The target was the phosphopantetheine-binding protein from Halobacteria.

Target sequence: MAESVSDTIQNIIATVTRVDTDEFDGDTHFQDDLDVASLQIVEIAELTIQEVDGVVEIPDDDLVELETVADFTAYVEERAEPKAAN

Starting antibody Fv, numbered sequentially along each chain: VH: QVQLLESGGKLVKPGGSLRLSCAASGFTFDEYGMIWIRQAPGKGLEWISYIGAGGKRTIYADSLMGRFTISRDNAKNSLYLQMNSLRTEDTAVYYCARDFDFRGPLSGDDGEYGHWGQGTLVTVSS VL: DIVMTQSPLSLPVTPGEPASISCRSSQSLQLSDNLQYLEWYLQKPGQSPQLLIYLASNRLSGVPDRFSGSGSGTDFTLKISRVEAEDAGVYYCMQSIKLPLTFGGGTKVEIK

Here is the predicted structure of the unmutated complex.
């Protein structure tokens, strides 16, 4: 079982986009490389909010600026709560 | 409400070609990936192809051996399956379906996830 | 590919009695998001398959509450608490975690 925030995000992306986790990396673009629509990007964000502690919202204005897997992952990691106490 | 209508199924001879269409309505077609699934008479279900929302990514079941091509025309809300080099084992009802939106029923969306068309029968026989 | 195995293949049932259908997968259908990527469909005679349960346990809107899904990992169950005549048909489980999407072999529920 993957435990990291990054692993959780990768699994969510893979499931929504139908791309295996070994078929993309941080440089991968959601629209140009994964062929996803805006609704799918919103779906990734909503699942991430559900599954990652400390991430309570991803405003649409922020979301439209997250073009790559690395952009999204870094945004989430900056806001995620540590698994250790505090 | 989501509607998907397959058409184009008919009797063809082995080695022939056929193009199936799927007309979509009741949802924003270009926001979803689409899939084809088939069911041979009296048999179970087999996924055969996927196409991404923008029509850029396509994925096929290995069993098709490169004989089928999925495509879409988002301006016409239409999905297509071009079938070449048809074989008797391709005889089946072909369904189109919207790919899964894991957010849909959980988020209170329109409740139409998991909706398949009524299917179109392709018979490959000499 | 993930192999989906259903049992039983045929399930005759008396109206008003419960029914239980098992589905097992060759790999876990749970990811680190803790969701179970397993769906149940009913195909009534002459119809296309209709979704009943998504993500193992969630009933699609409009599906009667006599249908319930449970399970995790590789072992899943669909239960019908009191079978009605309209429940007859072939039930399929499907994994939605990865392509190729794969289905169980089906369970034919017949009303005696």
């Amino acid at each position: 079982m993957a435990e990291s925030v990054s692993d959780t995000i990768q699994n969510i992306i893979a499931t929504v986009t139908r791309v295996d986790t070994d078929e993309f990396d941080g440089d991968t673009h959601f629209q140009d490389d994964l062929d996803v629509a805006s609704l799918q990007i919103v779906e990734i964000a909503e699942l991430t909010i559900q599954e990652v502690d400390g991430v309570v919202e991803i405003p649409d204005d922020d979301l439209v600026e997250l073009e790559t897997v690395a952009d999204f992952t870094a945004y989430v990691e900056e806001r995620a709560e540590p698994k250790a106490a505090n | 409400q989501v509607q998907l209508l397959e058409s184009g199924g008919k009797l063809v001879k082995p080695g022939g070609s056929l193009r199936l269409s799927c007309a979509a309505s009741g949802f924003t077609f270009d926001e979803y990936g689409m899939i084809w699934i088939r069911q041979a008479p009296g048999k179970g279900l087999e996924w055969i192809s996927y196409i991404g929302a923008g029509g850029k990514r396509t994925i096929y079941a290995d069993s098709l051996m490169g004989r089928f091509t999925i495509s879409r025309d988002n301006a016409k809300n239409s999905l297509y399956l071009q079938m070449n080099s048809l074989r008797t084992e391709d005889t089946a009802v072909y369904y189109c379906a919207r790919d899964f939106d894991f957010r849909g029923p959980l988020s209170g969306d329109d409740g139409e996830y998991g909706h398949w068309g009524q299917g179109t029968l392709v018979t490959v026989s000499s | 590919d993930i192999v989906m195995t259903q049992s039983p293949l045929s399930l005759p049932v008396t109206p008003g009695e419960p029914a239980s259908i098992s589905c097992r997968s060759s790999q876990s259908l749970q990811l680190s998001d803790n969701l179970q990527y397993l769906e149940w469909y009913l195909q009534k005679p002459g119809q296309s398959p209709q979704l009943l349960i998504y993500l193992a346990s969630n009933r699609l809107s409009g599906v009667p509450d006599r249908f319930s899904g449970s399970g995790s990992g590789t072992d899943f169950t669909l239960k019908i608490s009191r079978v009605e005549a309209e429940d007859a048909g072939v039930y399929y489980c499907m994994q939605s975690i990865k392509l190729p999407l794969t289905f169980g072999g089906g369970t034919k529920v017949e009303i005696k």

All structures and binding outcomes described here were computed, not measured.

The first variant changed heavy-chain phenylalanine 102 to leucine, light-chain serine 32 to phenylalanine and light-chain tyrosine 37 to serine. The predicted effect was positive, making this the baseline, the design on which further mutations were built. Light-chain Ser32 had hydrogen-bonded to target Asn11, whereas the phenylalanine lay across target Asn11, Ile12, Thr15, Leu47 and Glu51. Heavy-chain Leu102 also reached target Leu47. Covering this partly nonpolar helical surface probably outweighed losing the tyrosine's contact with Thr15.

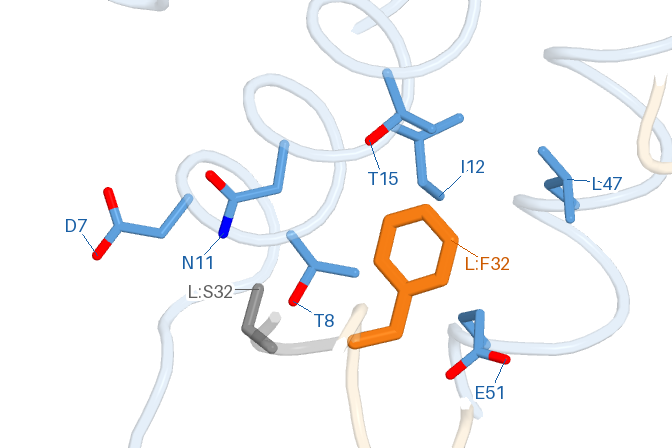
Light-chain serine 32 (gray) to phenylalanine (orange), with target residues including Asn11, Ile12 and Leu47 (blue). The close-ups each come from a single predicted structure, whose polar contacts are dashed; some don't hold up in repeat predictions, and the text doesn't count them.

Heavy-chain arginine 57 to aspartate, heavy-chain phenylalanine 100 to isoleucine and light-chain leucine 99 to phenylalanine together had a negative predicted effect, so the baseline stood. The arginine had hydrogen-bonded to the backbone of target Thr17 and Arg18. The shorter aspartate lost those bonds and placed a negative charge beside target Asp35, a likely further cost.

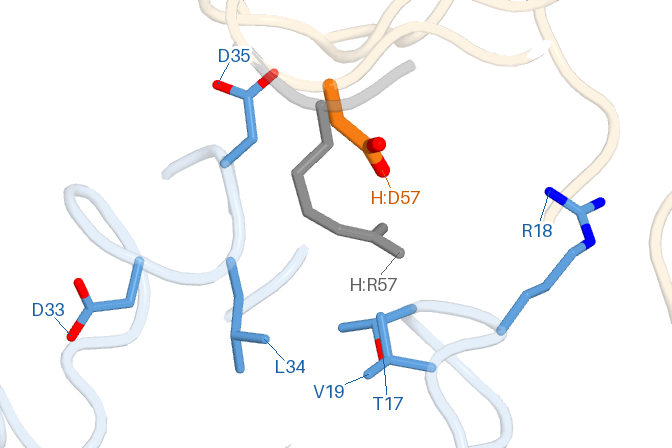
Heavy-chain arginine 57 to aspartate, with target Thr17, Arg18 and Asp35.

Next came heavy-chain alanine 53 to proline and glycine 54 to asparagine. Their predicted effect was positive, and both were kept. Proline rested against target Asp35, Ala37 and Gln40, which alanine had only grazed, while asparagine added a hydrogen bond to Asp35. Both may also have stiffened their loop, CDR-H2.

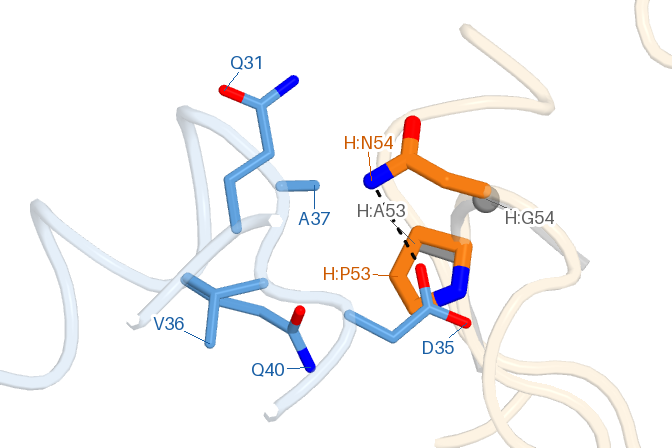
Heavy-chain alanine 53 to proline and glycine 54 to asparagine, with target Asp35, Ala37 and Gln40.

For heavy-chain proline 53 to lysine with light-chain phenylalanine 32 to arginine, the predicted effect was strongly negative. The variant could not be placed reliably on the target, leaving its contacts unknown. Long, charged side chains plausibly disrupted the packing that both rings had supplied.

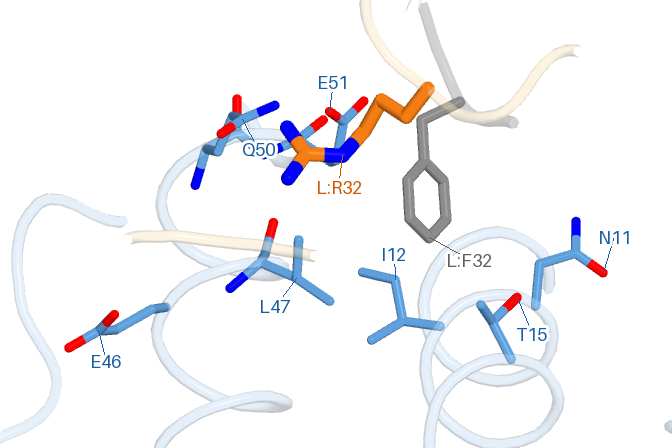
Light-chain phenylalanine 32 to arginine, overlaid on the baseline pose, with target Ile12, Leu47 and Glu51.

Another variant combined heavy-chain glycine 52 to leucine and asparagine 54 to serine with light-chain aspartate 33 to leucine. It had a strongly negative predicted effect. Although serine still hydrogen-bonded to target Asp35, the heavy-chain backbone at positions 54 and 55 no longer did, and heavy-chain Lys56 lost its salt bridge to target Asp32. Bulk at heavy-chain position 52 may have displaced the loop.

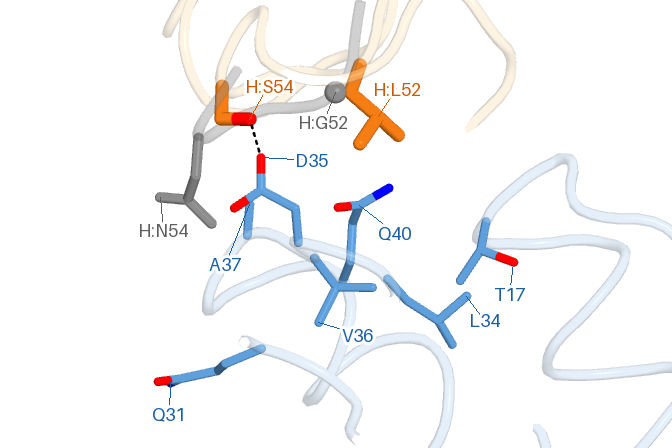
Heavy-chain glycine 52 to leucine and asparagine 54 to serine, around target Asp35.

Light-chain leucine 31 to aspartate and aspartate 33 to isoleucine gave a positive predicted effect and entered the baseline. The old aspartate had sat near the like charge of target Glu51. Isoleucine instead packed against target Leu47 and Glu51, probably trading repulsion for useful contact. Light-chain position 31 still touched target Thr15, and elsewhere heavy-chain Asn54 gained a hydrogen bond to the backbone of target Val36.

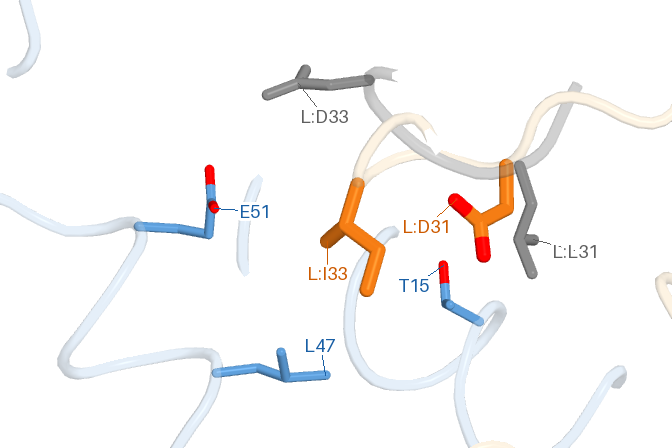
Light-chain leucine 31 to aspartate and aspartate 33 to isoleucine, old binder overlaid on the new pose, with target Thr15, Leu47 and Glu51.

When heavy-chain lysine 56 to asparagine and arginine 57 to asparagine accompanied light-chain leucine 99 to glutamate, the predicted effect was strongly negative. The lysine's salt bridge to target Asp32 vanished, as did the arginine's bonds to the target backbone. A new salt bridge from the glutamate to target Arg18 apparently could not compensate.

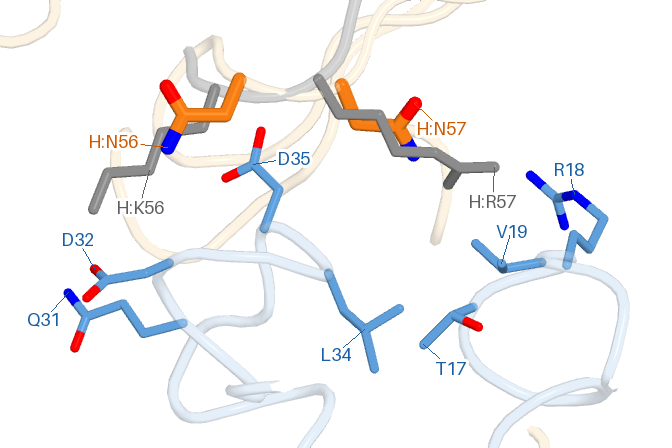
Heavy-chain lysine 56 and arginine 57, each to asparagine, with target Arg18, Asp32 and Asp35.

Heavy-chain lysine 56 to asparagine was then paired with light-chain isoleucine 33 to tyrosine, with a negative predicted effect. Asparagine found the backbone of target Gln31 but, being neutral, formed no salt bridge with Asp32. Tyrosine touched target Thr15 in place of Leu47. Either loss could have mattered.

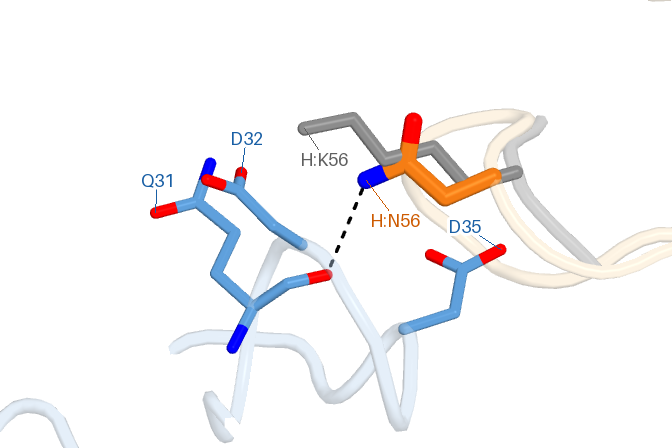
Heavy-chain lysine 56 to asparagine, with target Gln31, Asp32 and Asp35.

The next variant carried heavy-chain proline 53 to asparagine, heavy-chain leucine 102 to arginine and light-chain isoleucine 97 to glutamate. Its predicted effect was negative. The new asparagine hydrogen-bonded to target Asp35 and Gln40, and the arginine paired with target Glu43. However, the heavy-chain Asn54 side chain lost its bonds to target Asp35 and Val36, suggesting that proline had held its neighbor in position.

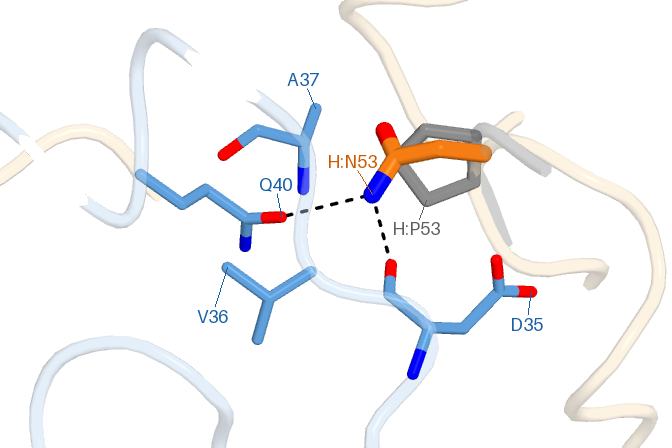
Heavy-chain proline 53 to asparagine, with target Asp35, Ala37 and Gln40.

Combining heavy-chain proline 53 to asparagine and lysine 56 to glycine with light-chain lysine 98 to arginine produced a strongly negative predicted effect. Arginine preserved a salt bridge to target Asp20, so the cause more likely lay in the heavy chain. There Asn54 again lost its side-chain bonds, and glycine gave up the contact with target Asp32.

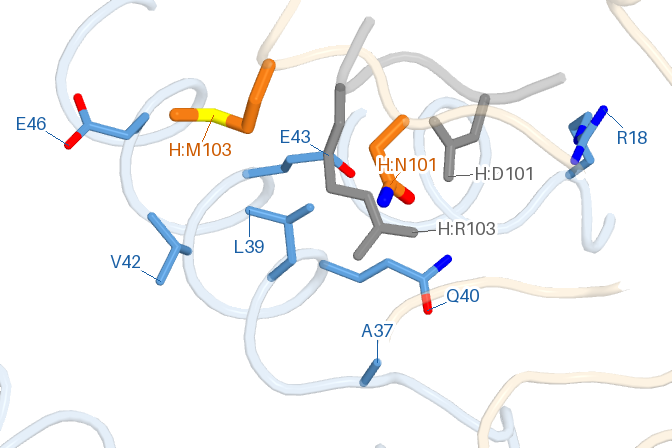
Heavy-chain proline 53 to asparagine and lysine 56 to glycine, with target Asp32 and Asp35.

Correction of order: the variant just described and its caption belong later in the series, after the two that follow here. Heavy-chain aspartate 101 to asparagine with arginine 103 to methionine had a neutral predicted effect and was not adopted. Both new side chains lay against target Leu39 and Glu43, and methionine retained the backbone hydrogen bond to Glu43, so the original pair of charges seemed dispensable.

Heavy-chain glutamate 31 to arginine and light-chain serine 96 to glycine yielded a negative predicted effect. Glutamate had hydrogen-bonded to the backbone of target Ser38 and Leu39, at the start of a helix, where exposed amide groups suit a carboxylate. Arginine could not accept such bonds and scarcely made contact. Glycine kept the backbone bond to target Arg18, making the glutamate's loss the likelier cause.

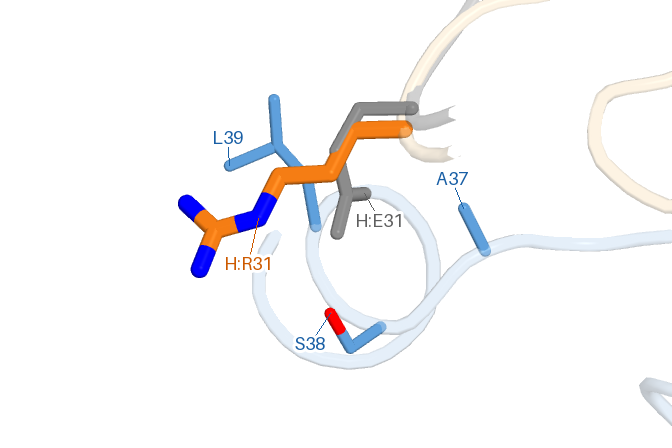
Heavy-chain glutamate 31 to arginine, with target Ala37, Ser38 and Leu39.

At this point came heavy-chain proline 53 to asparagine and lysine 56 to glycine with light-chain lysine 98 to arginine, whose strongly negative predicted effect, explained above, left the baseline unchanged.

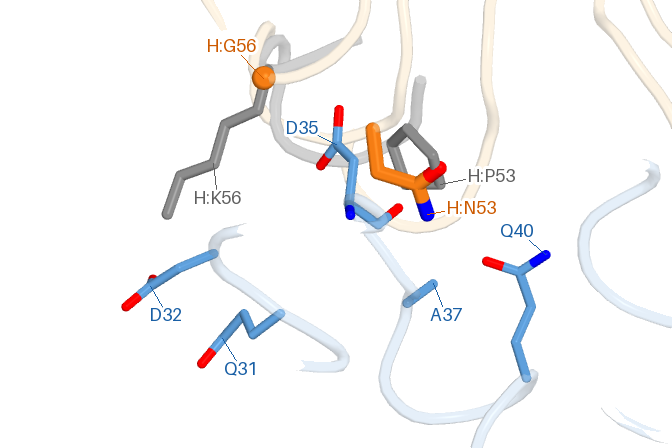
Heavy-chain proline 53 to asparagine and lysine 56 to glycine, with target Asp32 and Asp35.

With heavy-chain asparagine 54 to glutamine and aspartate 99 to tryptophan, the predicted effect was strongly negative. The longer glutamine kept only its backbone bond to target Asp35. Tryptophan leaned on target Arg18 but could not replace the aspartate's salt bridge. Both losses probably contributed.

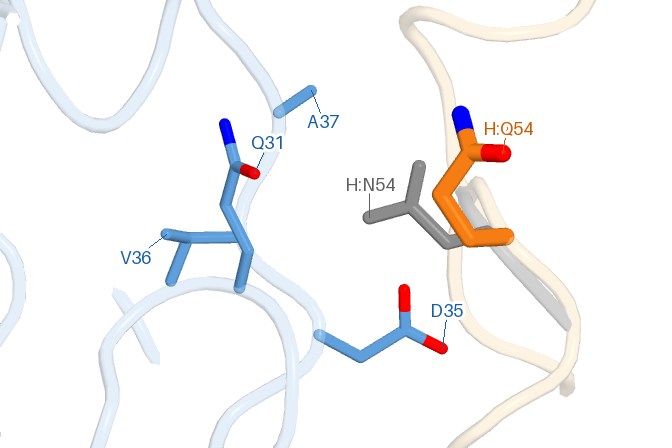
Heavy-chain asparagine 54 to glutamine, with target Asp35 and Val36.

Heavy-chain arginine 103 to glycine and light-chain phenylalanine 32 to leucine had a negative predicted effect. Glycine let go of target Leu39 and Glu43. Leucine reached only target Asn11, whereas the ring in this baseline also covered Thr8 and Ile12.

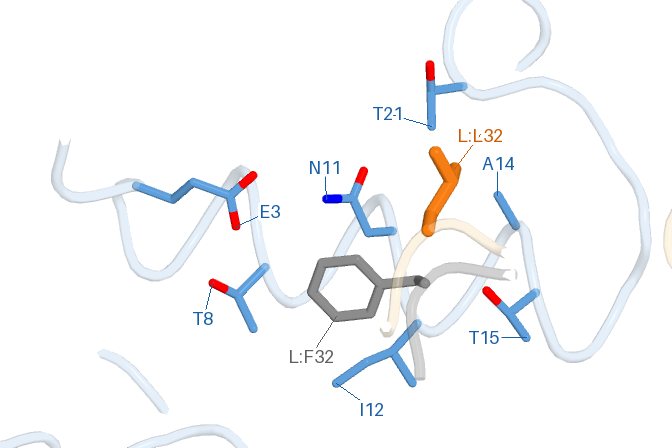
Light-chain phenylalanine 32 to leucine, with target Thr8, Asn11 and Ile12.

Heavy-chain phenylalanine 100 to glutamate and arginine 103 to asparagine were neutral in predicted effect and were not retained. Their respective contacts with target Arg18 and Glu43 became marginal, so the contacts did not explain this tolerance.

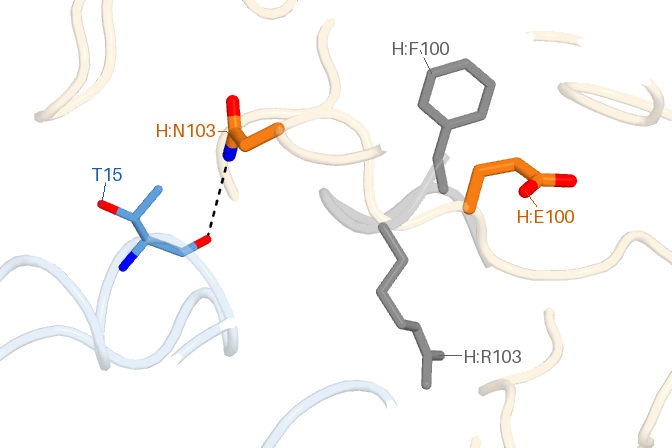
Heavy-chain phenylalanine 100 to glutamate and arginine 103 to asparagine, old binder overlaid on the new pose, with target Thr15.

For heavy-chain proline 53 to valine and arginine 103 to lysine, the predicted effect was negative. Valine packed along target Asp35, Val36 and Ala37, yet heavy-chain Asn54 lost its side-chain bonds, again suggesting a structural role for proline. Lysine kept only the backbone bond to target Glu43.

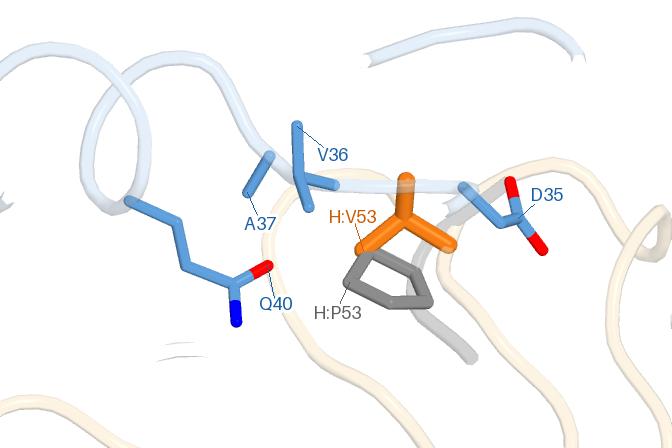
Heavy-chain proline 53 to valine, with target Asp35, Val36 and Ala37.

Light-chain phenylalanine 32 to histidine, leucine 99 to isoleucine and leucine 101 to isoleucine gave a negative predicted effect. The isoleucines met target Arg18 much as before, but the smaller, more polar histidine lost target Thr8 and Ile12, the likelier explanation.

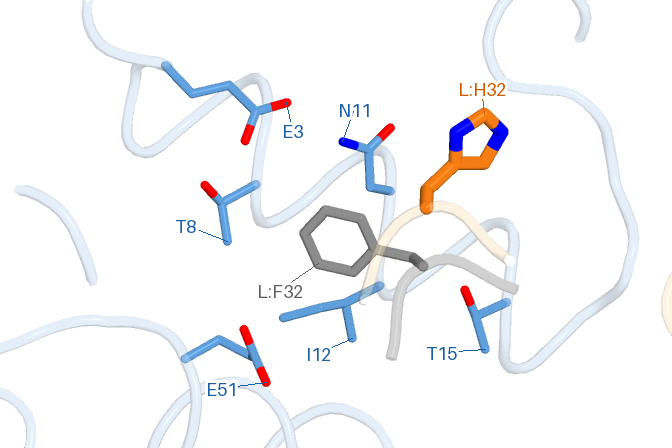
Light-chain phenylalanine 32 to histidine, with target Thr8, Asn11 and Ile12.

The best design carried heavy-chain Pro53, Asn54 and Leu102 with light-chain Asp31, Phe32, Ile33 and Ser37. Relative to the start, their combined predicted effect was strongly positive, and the interface was modelled with confidence.

Final sequence: VH: QVQLLESGGKLVKPGGSLRLSCAASGFTFDEYGMIWIRQAPGKGLEWISYIGPNGKRTIYADSLMGRFTISRDNAKNSLYLQMNSLRTEDTAVYYCARDFDLRGPLSGDDGEYGHWGQGTLVTVSS VL: DIVMTQSPLSLPVTPGEPASISCRSSQSLQDFINLQSLEWYLQKPGQSPQLLIYLASNRLSGVPDRFSGSGSGTDFTLKISRVEAEDAGVYYCMQSIKLPLTFGGGTKVEIK

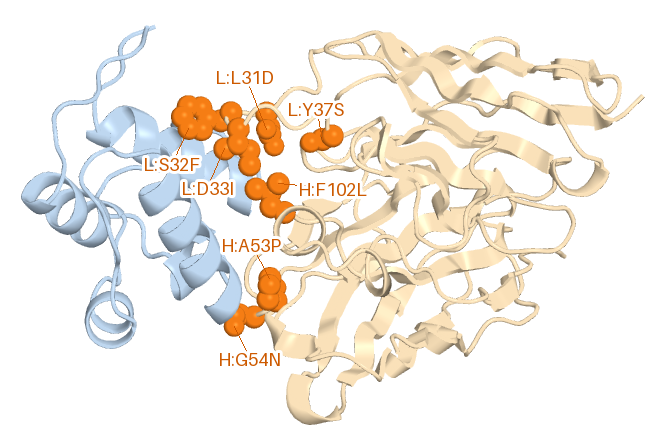
The final complex, with the target pale blue, the binder pale orange and mutated side chains as orange spheres.

The predictions favored a heavy-chain loop fitted around target Asp35, with Pro53 apparently setting its shape, Asn54 donating hydrogen bonds, Lys56 pairing with target Asp32 and Arg57 reaching the target backbone. They also favored carboxylates at heavy-chain positions 31 and 99, facing the target's Ser38–Leu39 backbone and Arg18 respectively. The target helices were best served by a large nonpolar ring at light-chain position 32 and an aliphatic side chain at 33, while heavy-chain positions 100, 101 and 103 tolerated some substitutions. Because mutations always came in groups, these preferences remained inferences. The changes to avoid were those that crowded or loosened CDR-H2, removed its positive charges, replaced either heavy-chain carboxylate or shrank the light-chain nonpolar patch.